Interviewer: The target is an acyl carrier protein from Cytophagales: MKKQVIDILKEFGIPESAITDQTHFSRDLGMDSLDSVDLIMQLEREFGIRIPDEDYHKLTTVQDVLTYLEAEQAATA

The starting binder is an antibody Fv: VH: QVQLVQSGAEVKKPGSSVKVSCKASGGTSGDLQAHWVRQAPGQGLEWIGRIMLFNGRTNYNQKFKGRATITADKSTSTAYMELSSLRSEDTAVYYCARLYVPGGISFPYWGQGTLVTVSS VL: QIQLTQSPSSLSASVGDRVTITCSASSSVDFVYWYQQKPGKAPKAWIYYTDNLQSGVPSRFSGSGSGTDYTLTISSLQPEDFATYYCQQGPGSDTTFGGGTKVEIK

Computed backbone of the complex, before any changes:
Amino acid sequence: MKKQVIDILKEFGIPESAITDQTHFSRDLGMDSLDSVDLIMQLEREFGIRIPDEDYHKLTTVQDVLTYLEAEQAATA
Amino acid sequence: QVQLVQSGAEVKKPGSSVKVSCKASGGTSGDLQAHWVRQAPGQGLEWIGRIMLFNGRTNYNQKFKGRATITADKSTSTAYMELSSLRSEDTAVYYCARLYVPGGISFPYWGQGTLVTVSS
Amino acid sequence: QIQLTQSPSSLSASVGDRVTITCSASSSVDFVYWYQQKPGKAPKAWIYYTDNLQSGVPSRFSGSGSGTDYTLTISSLQPEDFATYYCQQGPGSDTTFGGGTKVEIK
């Protein structure tokens, strides 16, 4: 759910007006791999999933996260 | 409107330390990182380091590692930079800059600068 | 630890001239940012992601480049363009600035 992802990003201090599907975690937000671990852990907790380390490279933008979560939901339906 | 207000100018002796503050007001939600950049008289911009506000992690220009300490207090929306073992070549205007995400720009908000003069 | 080399370090030009400033990186970067700074003032964000003008920046300014070579161009220099221009890579844990290019109006 896009709203749940936006709410997680807002808890990280990102204003909703600054969040677009194209928002890039490294390029736009200055996150490194350690900063990204906190975000991934929040996503795992919220959606009740596990994101393996080899999938981290797939999660570079907000749209990538949404695509990943939609694929996870389809696989468990 | 985000405004960044820095503490006032300081005159310091060699070997001492200085701590400069930078308070954000007028829309502090979405304030992601605080960066410190200095500019010696007649010289260019030099990045000192940054703090990621949501987890407190810091990164420093290697030149300042061991002398610079960047901290933040989220409750007051204030970032700090402390530089120790001051030398005359540390005389500069010290700027804070905040990474804010609207518009995808690197440093859209800068403080007014704090002049630190190191003289004997 | 990417070094950015700007050239020229300073230039003097007449109103109406086309001005080009270069920024060369020691290794490849995805994009650069440009800042305008006037004497006694903090830098202002000017161009982001290589070629996007910040709001309020006149259309006579443009940016271009890729890899290691980037440029800022002013198509027709105006008196208010007197300033020093800086390029920057980062903003993450690895931020560097170019040495600056001072633009003076004759």

Where is the site?

Designer: It spans target helix residues F12, S17, A18, S26 to L29, L34 and D35, and loop residues G13 to P15 and G30 to D32. Numbering is sequential along each chain. All structures and binding effects here are computed, not measured.

Interviewer: The start has no reliable pose, so its contacts are unknown. Does heavy F54I/L99E/P102A with light F31Y strengthen or weaken the complex?

Designer: It weakens it, by prediction. No clear pose emerges to explain why.

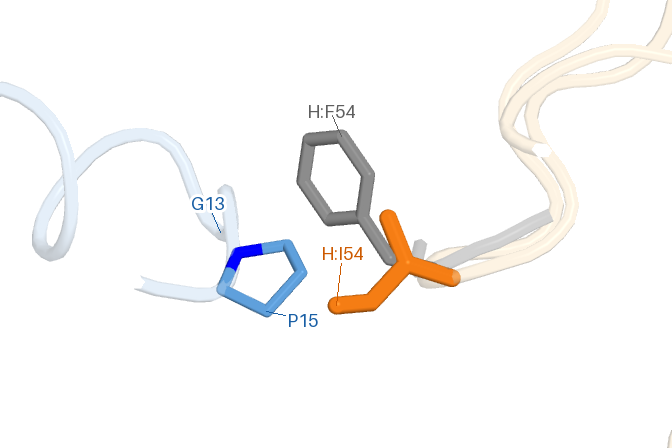
Heavy F54I near target G13 and P15, with the old binder overlaid on the new pose, old side chain gray, new orange and target blue. Dashes in these pictures mark polar contacts in a single prediction; a bond that most other predictions lack is treated as absent in the text.

Interviewer: Your verdict on heavy Q33L/M52A, in CDR-H1 and CDR-H2: tighter, looser or the same?

Designer: Looser, as modelled. The pose remains uncertain, and neither mutation can be singled out.

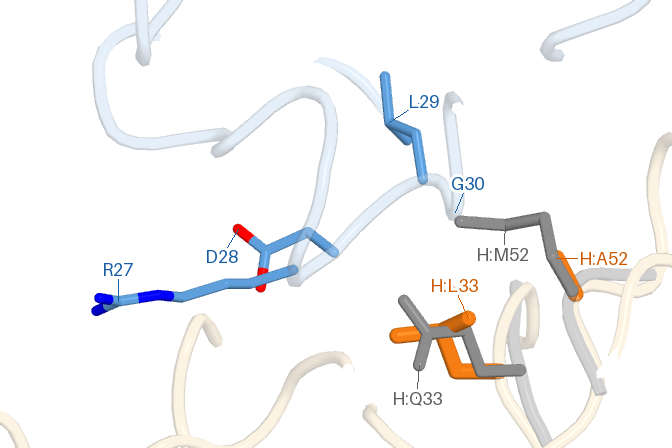
Heavy Q33L/M52A near target R27 to G30, with the old binder overlaid on the new pose.

Interviewer: Does heavy Q33H alone compromise binding?

Designer: No, it should match the start, still without a settled pose. The start remains the running best.

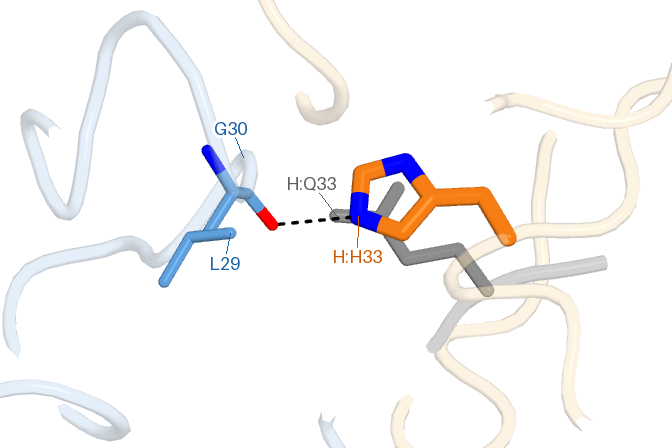
Heavy Q33H beside target L29 and G30.

Interviewer: Would heavy F54L with light F31L hurt how the binder sticks?

Designer: No, likely no real effect from trading both rings for leucine. Contacts remain unknown, and the start stays.

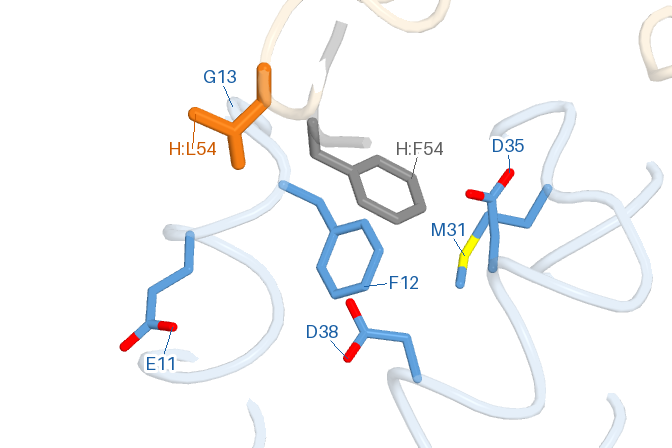
Heavy F54L near target F12, M31 and D35.

Interviewer: Does heavy L32I with light Y49H strengthen or weaken the complex?

Designer: It's predicted to strengthen it, and becomes the running best. In a now credible pose, heavy I32 rests against target P15 and L29, while light H49 grazes target R27 and D28. Isoleucine's branching may suit that hydrophobic patch, though either mutation could be responsible.

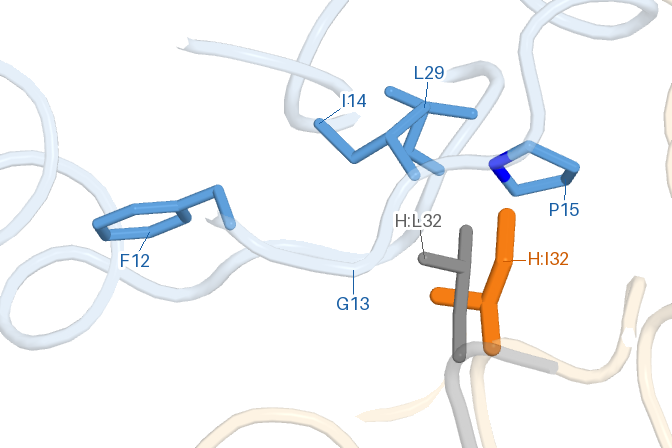
Heavy L32I beside target P15 and L29.

Interviewer: Heavy N55 hydrogen-bonds to target D35. Is N55K tighter, looser or the same?

Designer: Looser, in the prediction. Lysine loses that bond and lies against target F12. A positive charge looks attractive near acids, but this side chain is probably too long to replace asparagine's bond.

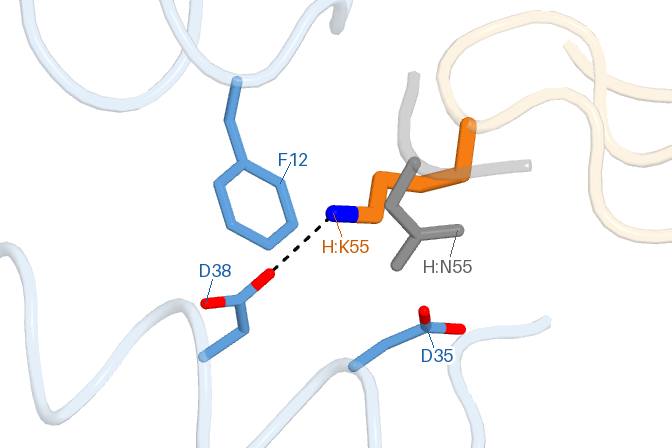
Heavy N55K among target F12, D35 and D38.

Interviewer: Heavy S29 has no lasting target contact. Does S29F compromise binding relative to the running best?

Designer: Yes, it's expected to, and the pose becomes uncertain. No lost serine contact explains it; perhaps the bulky ring disturbs CDR-H1.

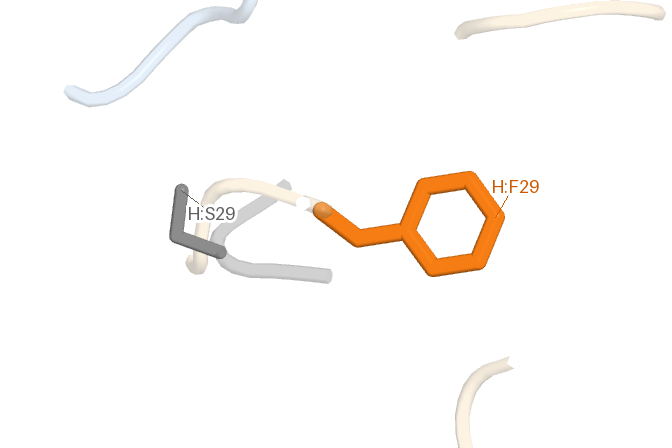
Heavy S29F, with no target residue close enough to draw.

Interviewer: Heavy F54 sits against target F12 and D35. Would F54Y hurt?

Designer: Yes, it's predicted to hurt. Tyrosine keeps target F12 and hydrogen-bonds to target D38, while heavy R57 trades its salt bridge with target D38 for one with D32. Heavy M52 loses target M31, and heavy N55 its bond to target D35. Accommodating the hydroxyl seems to cost the neighbours more than it earns.

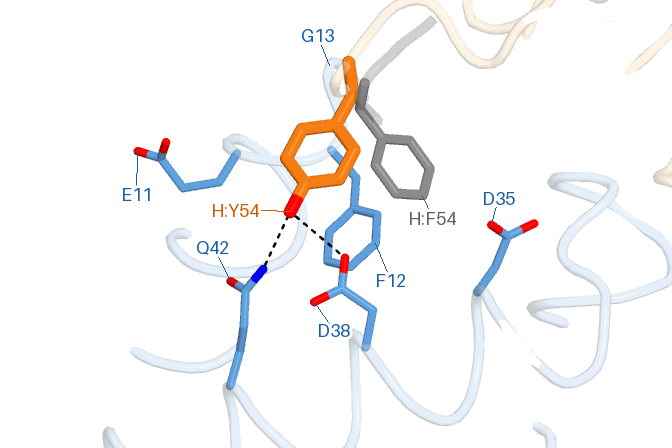
Heavy F54Y near target F12, D35 and D38.

Interviewer: Heavy N55 bonds to target D35, and heavy G103 to target S17, backbone to backbone. Light D30 forms a salt bridge with target R27, and light S93 skims target G30 and D32. Does heavy N55D/G103R with light D30I/S93G strengthen or weaken the complex?

Designer: It weakens it greatly, as computed, leaving no dependable pose. Placing an acid beside target D35, removing a salt bridge and replacing a flexible glycine could each contribute.

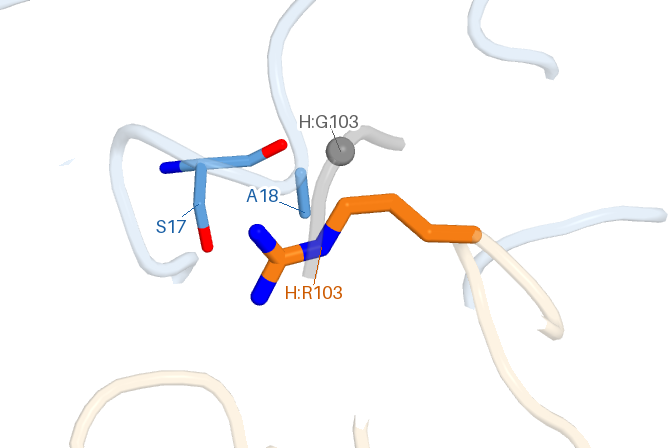
Heavy G103R near target S17 and A18, overlaid on the earlier pose.

Interviewer: Heavy R57 touches target L34 and forms salt bridges with target D35 and D38; light D30 pairs with target R27. Your verdict on heavy R57S with light D30T?

Designer: Far looser, by prediction, with no trustworthy pose. Short neutral side chains cannot make those charge pairs, which probably explains it, though the two losses can't be separated.

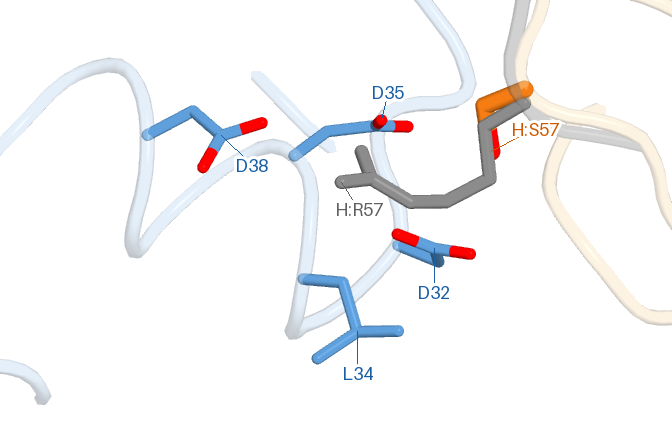
Heavy R57S near target D32, L34, D35 and D38, overlaid on the earlier pose.

Interviewer: Heavy Q33 hydrogen-bonds to the backbone of target L29 and G30. Does Q33E compromise binding?

Designer: Yes, severely in the model, and the pose is unresolved. Glutamate has glutamine's shape but lacks its hydrogen-bond donor, and its charge likely sits badly beside backbone carbonyls on an acidic surface.

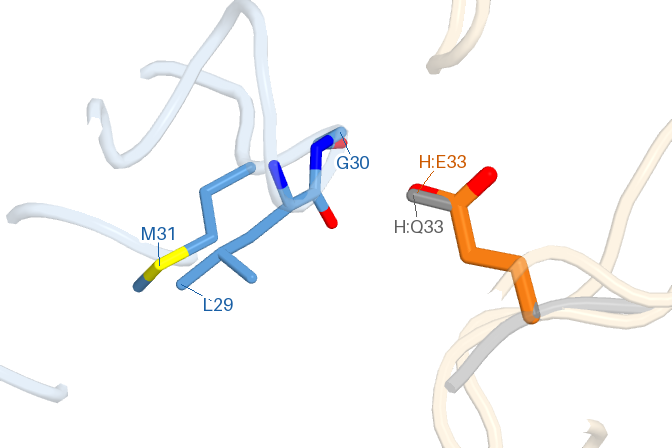
Heavy Q33E beside target L29, G30 and M31.

Interviewer: Heavy V101 nestles against target A18 and L29, sharing a backbone hydrogen bond with that alanine. Would V101T hurt?

Designer: No, little effect is expected. Threonine instead touches target D28 and bonds to its backbone, and heavy R57 gains a salt bridge to target D32. Gains and losses apparently balance, and valine stays.

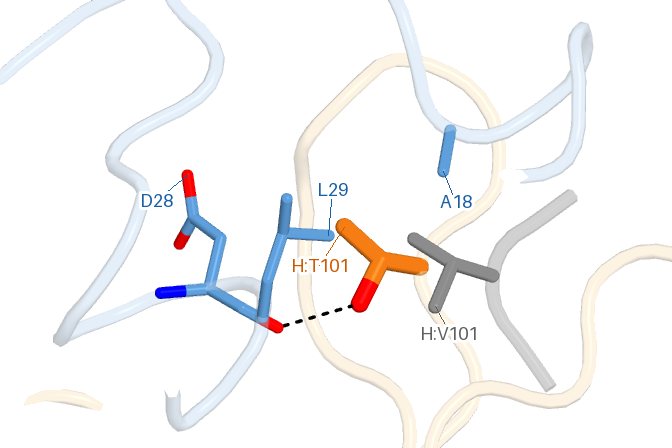
Heavy V101T among target A18, D28 and L29.

Interviewer: Heavy Q33 bonds to target L29 and G30, heavy F54 contacts target F12 and D35, heavy P102 brushes target S17, and heavy F107 has no regular partner. Does heavy Q33S/F54M/P102G/F107V strengthen or weaken the complex?

Designer: It should strengthen it, and becomes the running best. Heavy M54 fits against target F12, G13 and M31, and heavy G102 skims target S17 and A18. Heavy S33 and V107 make no persistent contact. Heavy S29 and G30 gain hydrogen bonds to target S17, while heavy R50 loses its salt bridge to target D32. Flexible methionine may follow the hydrophobic surface better, and smaller residues may let the loops settle, but the credit can't be divided.

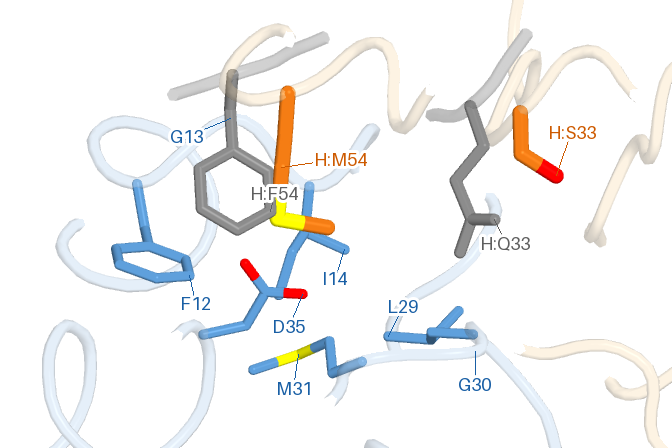
Heavy Q33S/F54M near target F12, G13, L29, G30 and M31.

Interviewer: Light H49 now only grazes target D28. Is H49R tighter, looser or the same?

Designer: Much looser, as predicted, and no convincing pose remains. A nearby acid doesn't guarantee a salt bridge; arginine may be too long here, though the contacts don't establish that.

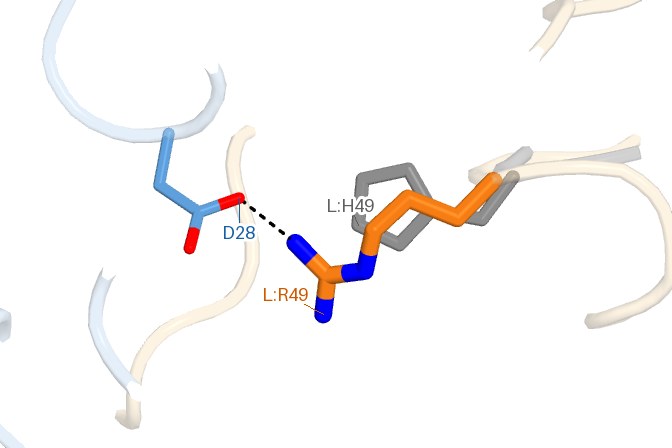
Light H49R beside target D28.

Interviewer: Heavy N55 still bonds to target D35, and heavy G103 to the backbone of target S17. Does heavy N55K/G103E compromise binding?

Designer: Yes, modelled binding suffers. Lysine meets target F12 and forms a salt bridge with target D38, and heavy R50 regains target D32, but glutamate merely brushes target S17. The added charge pairs apparently don't repay the lost hydrogen bonds.

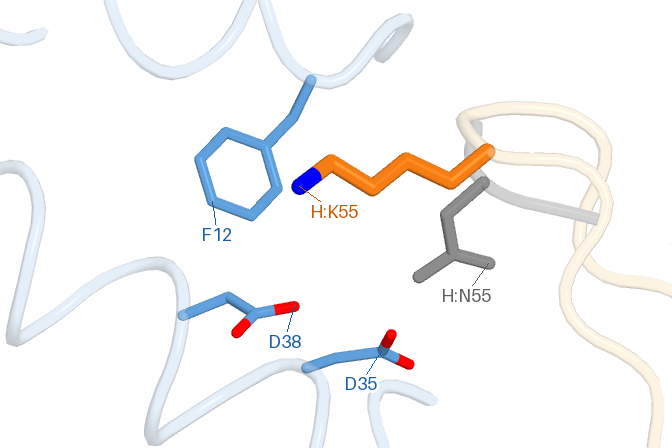
Heavy N55K near target F12, D35 and D38.

Interviewer: Heavy P108 makes no consistent target contact. Would P108F hurt how the binder sticks?

Designer: No, it's actually predicted to help, and is kept. Phenylalanine has no stable target partner either, yet heavy R50 forms a salt bridge with target D32, heavy L99 meets target L29, and light P91 meets target G30. The effect is presumably indirect, perhaps through reshaping the base of CDR-H3.

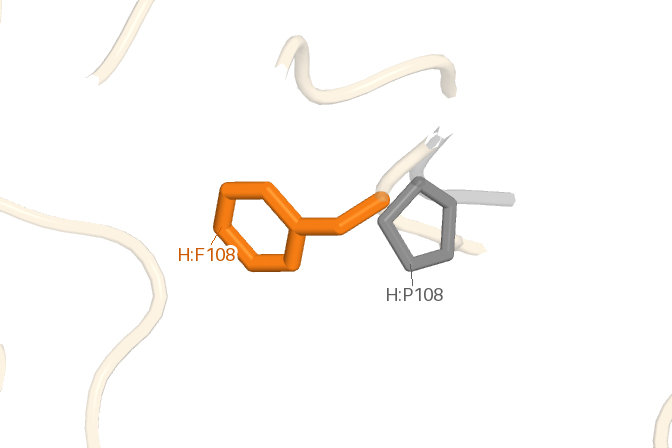
Heavy P108F, with no target residue near enough to draw.

Interviewer: Which design is best overall?

Designer: That variant, carrying heavy L32I/Q33S/F54M/P102G/F107V/P108F and light Y49H. It has a confidently modelled interface and far better predicted binding than the start: VH: QVQLVQSGAEVKKPGSSVKVSCKASGGTSGDISAHWVRQAPGQGLEWIGRIMLMNGRTNYNQKFKGRATITADKSTSTAYMELSSLRSEDTAVYYCARLYVGGGISVFYWGQGTLVTVSS VL: QIQLTQSPSSLSASVGDRVTITCSASSSVDFVYWYQQKPGKAPKAWIYHTDNLQSGVPSRFSGSGSGTDYTLTISSLQPEDFATYYCQQGPGSDTTFGGGTKVEIK

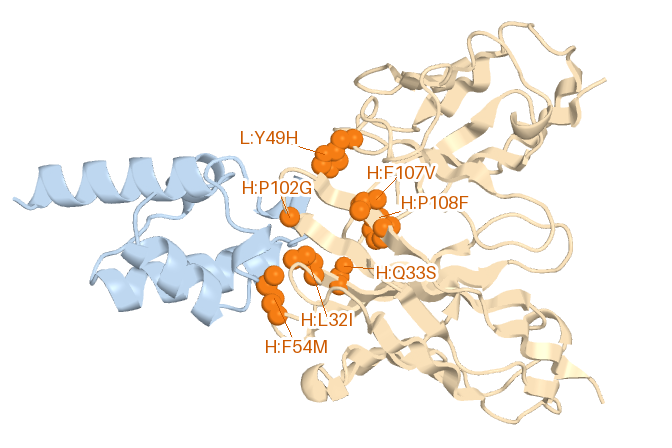
The whole final complex, target pale blue and binder pale orange, with side chains that differ from the start as orange spheres.

Interviewer: What does this target want from a binder?

Designer: The predictions favor hydrophobic packing flanked by polar partners. Aliphatic heavy I32, L99 and V101 gather around target L29, also covering target P15 and A18. Flexible heavy M52 and M54 cover target M31, with the latter reaching target F12 and G13. Light F31 and P91 rest on target R27 and G30.

For the acids, they favor arginines at heavy 50 and 57, together pairing with target D32 and D35, and a short neutral amide at heavy 55. Heavy G30 hydrogen-bonds to target S17, and heavy S106 to the backbone of target D28. Away from direct contact, phenylalanine is preferred to proline at heavy 108.

They disfavor an acid at heavy 33, lysine at heavy 55, tyrosine at heavy 54, phenylalanine at heavy 29 and arginine at light 49. Replacing heavy R57, heavy G103 or light D30 also looks risky, although that evidence comes only from combined mutations.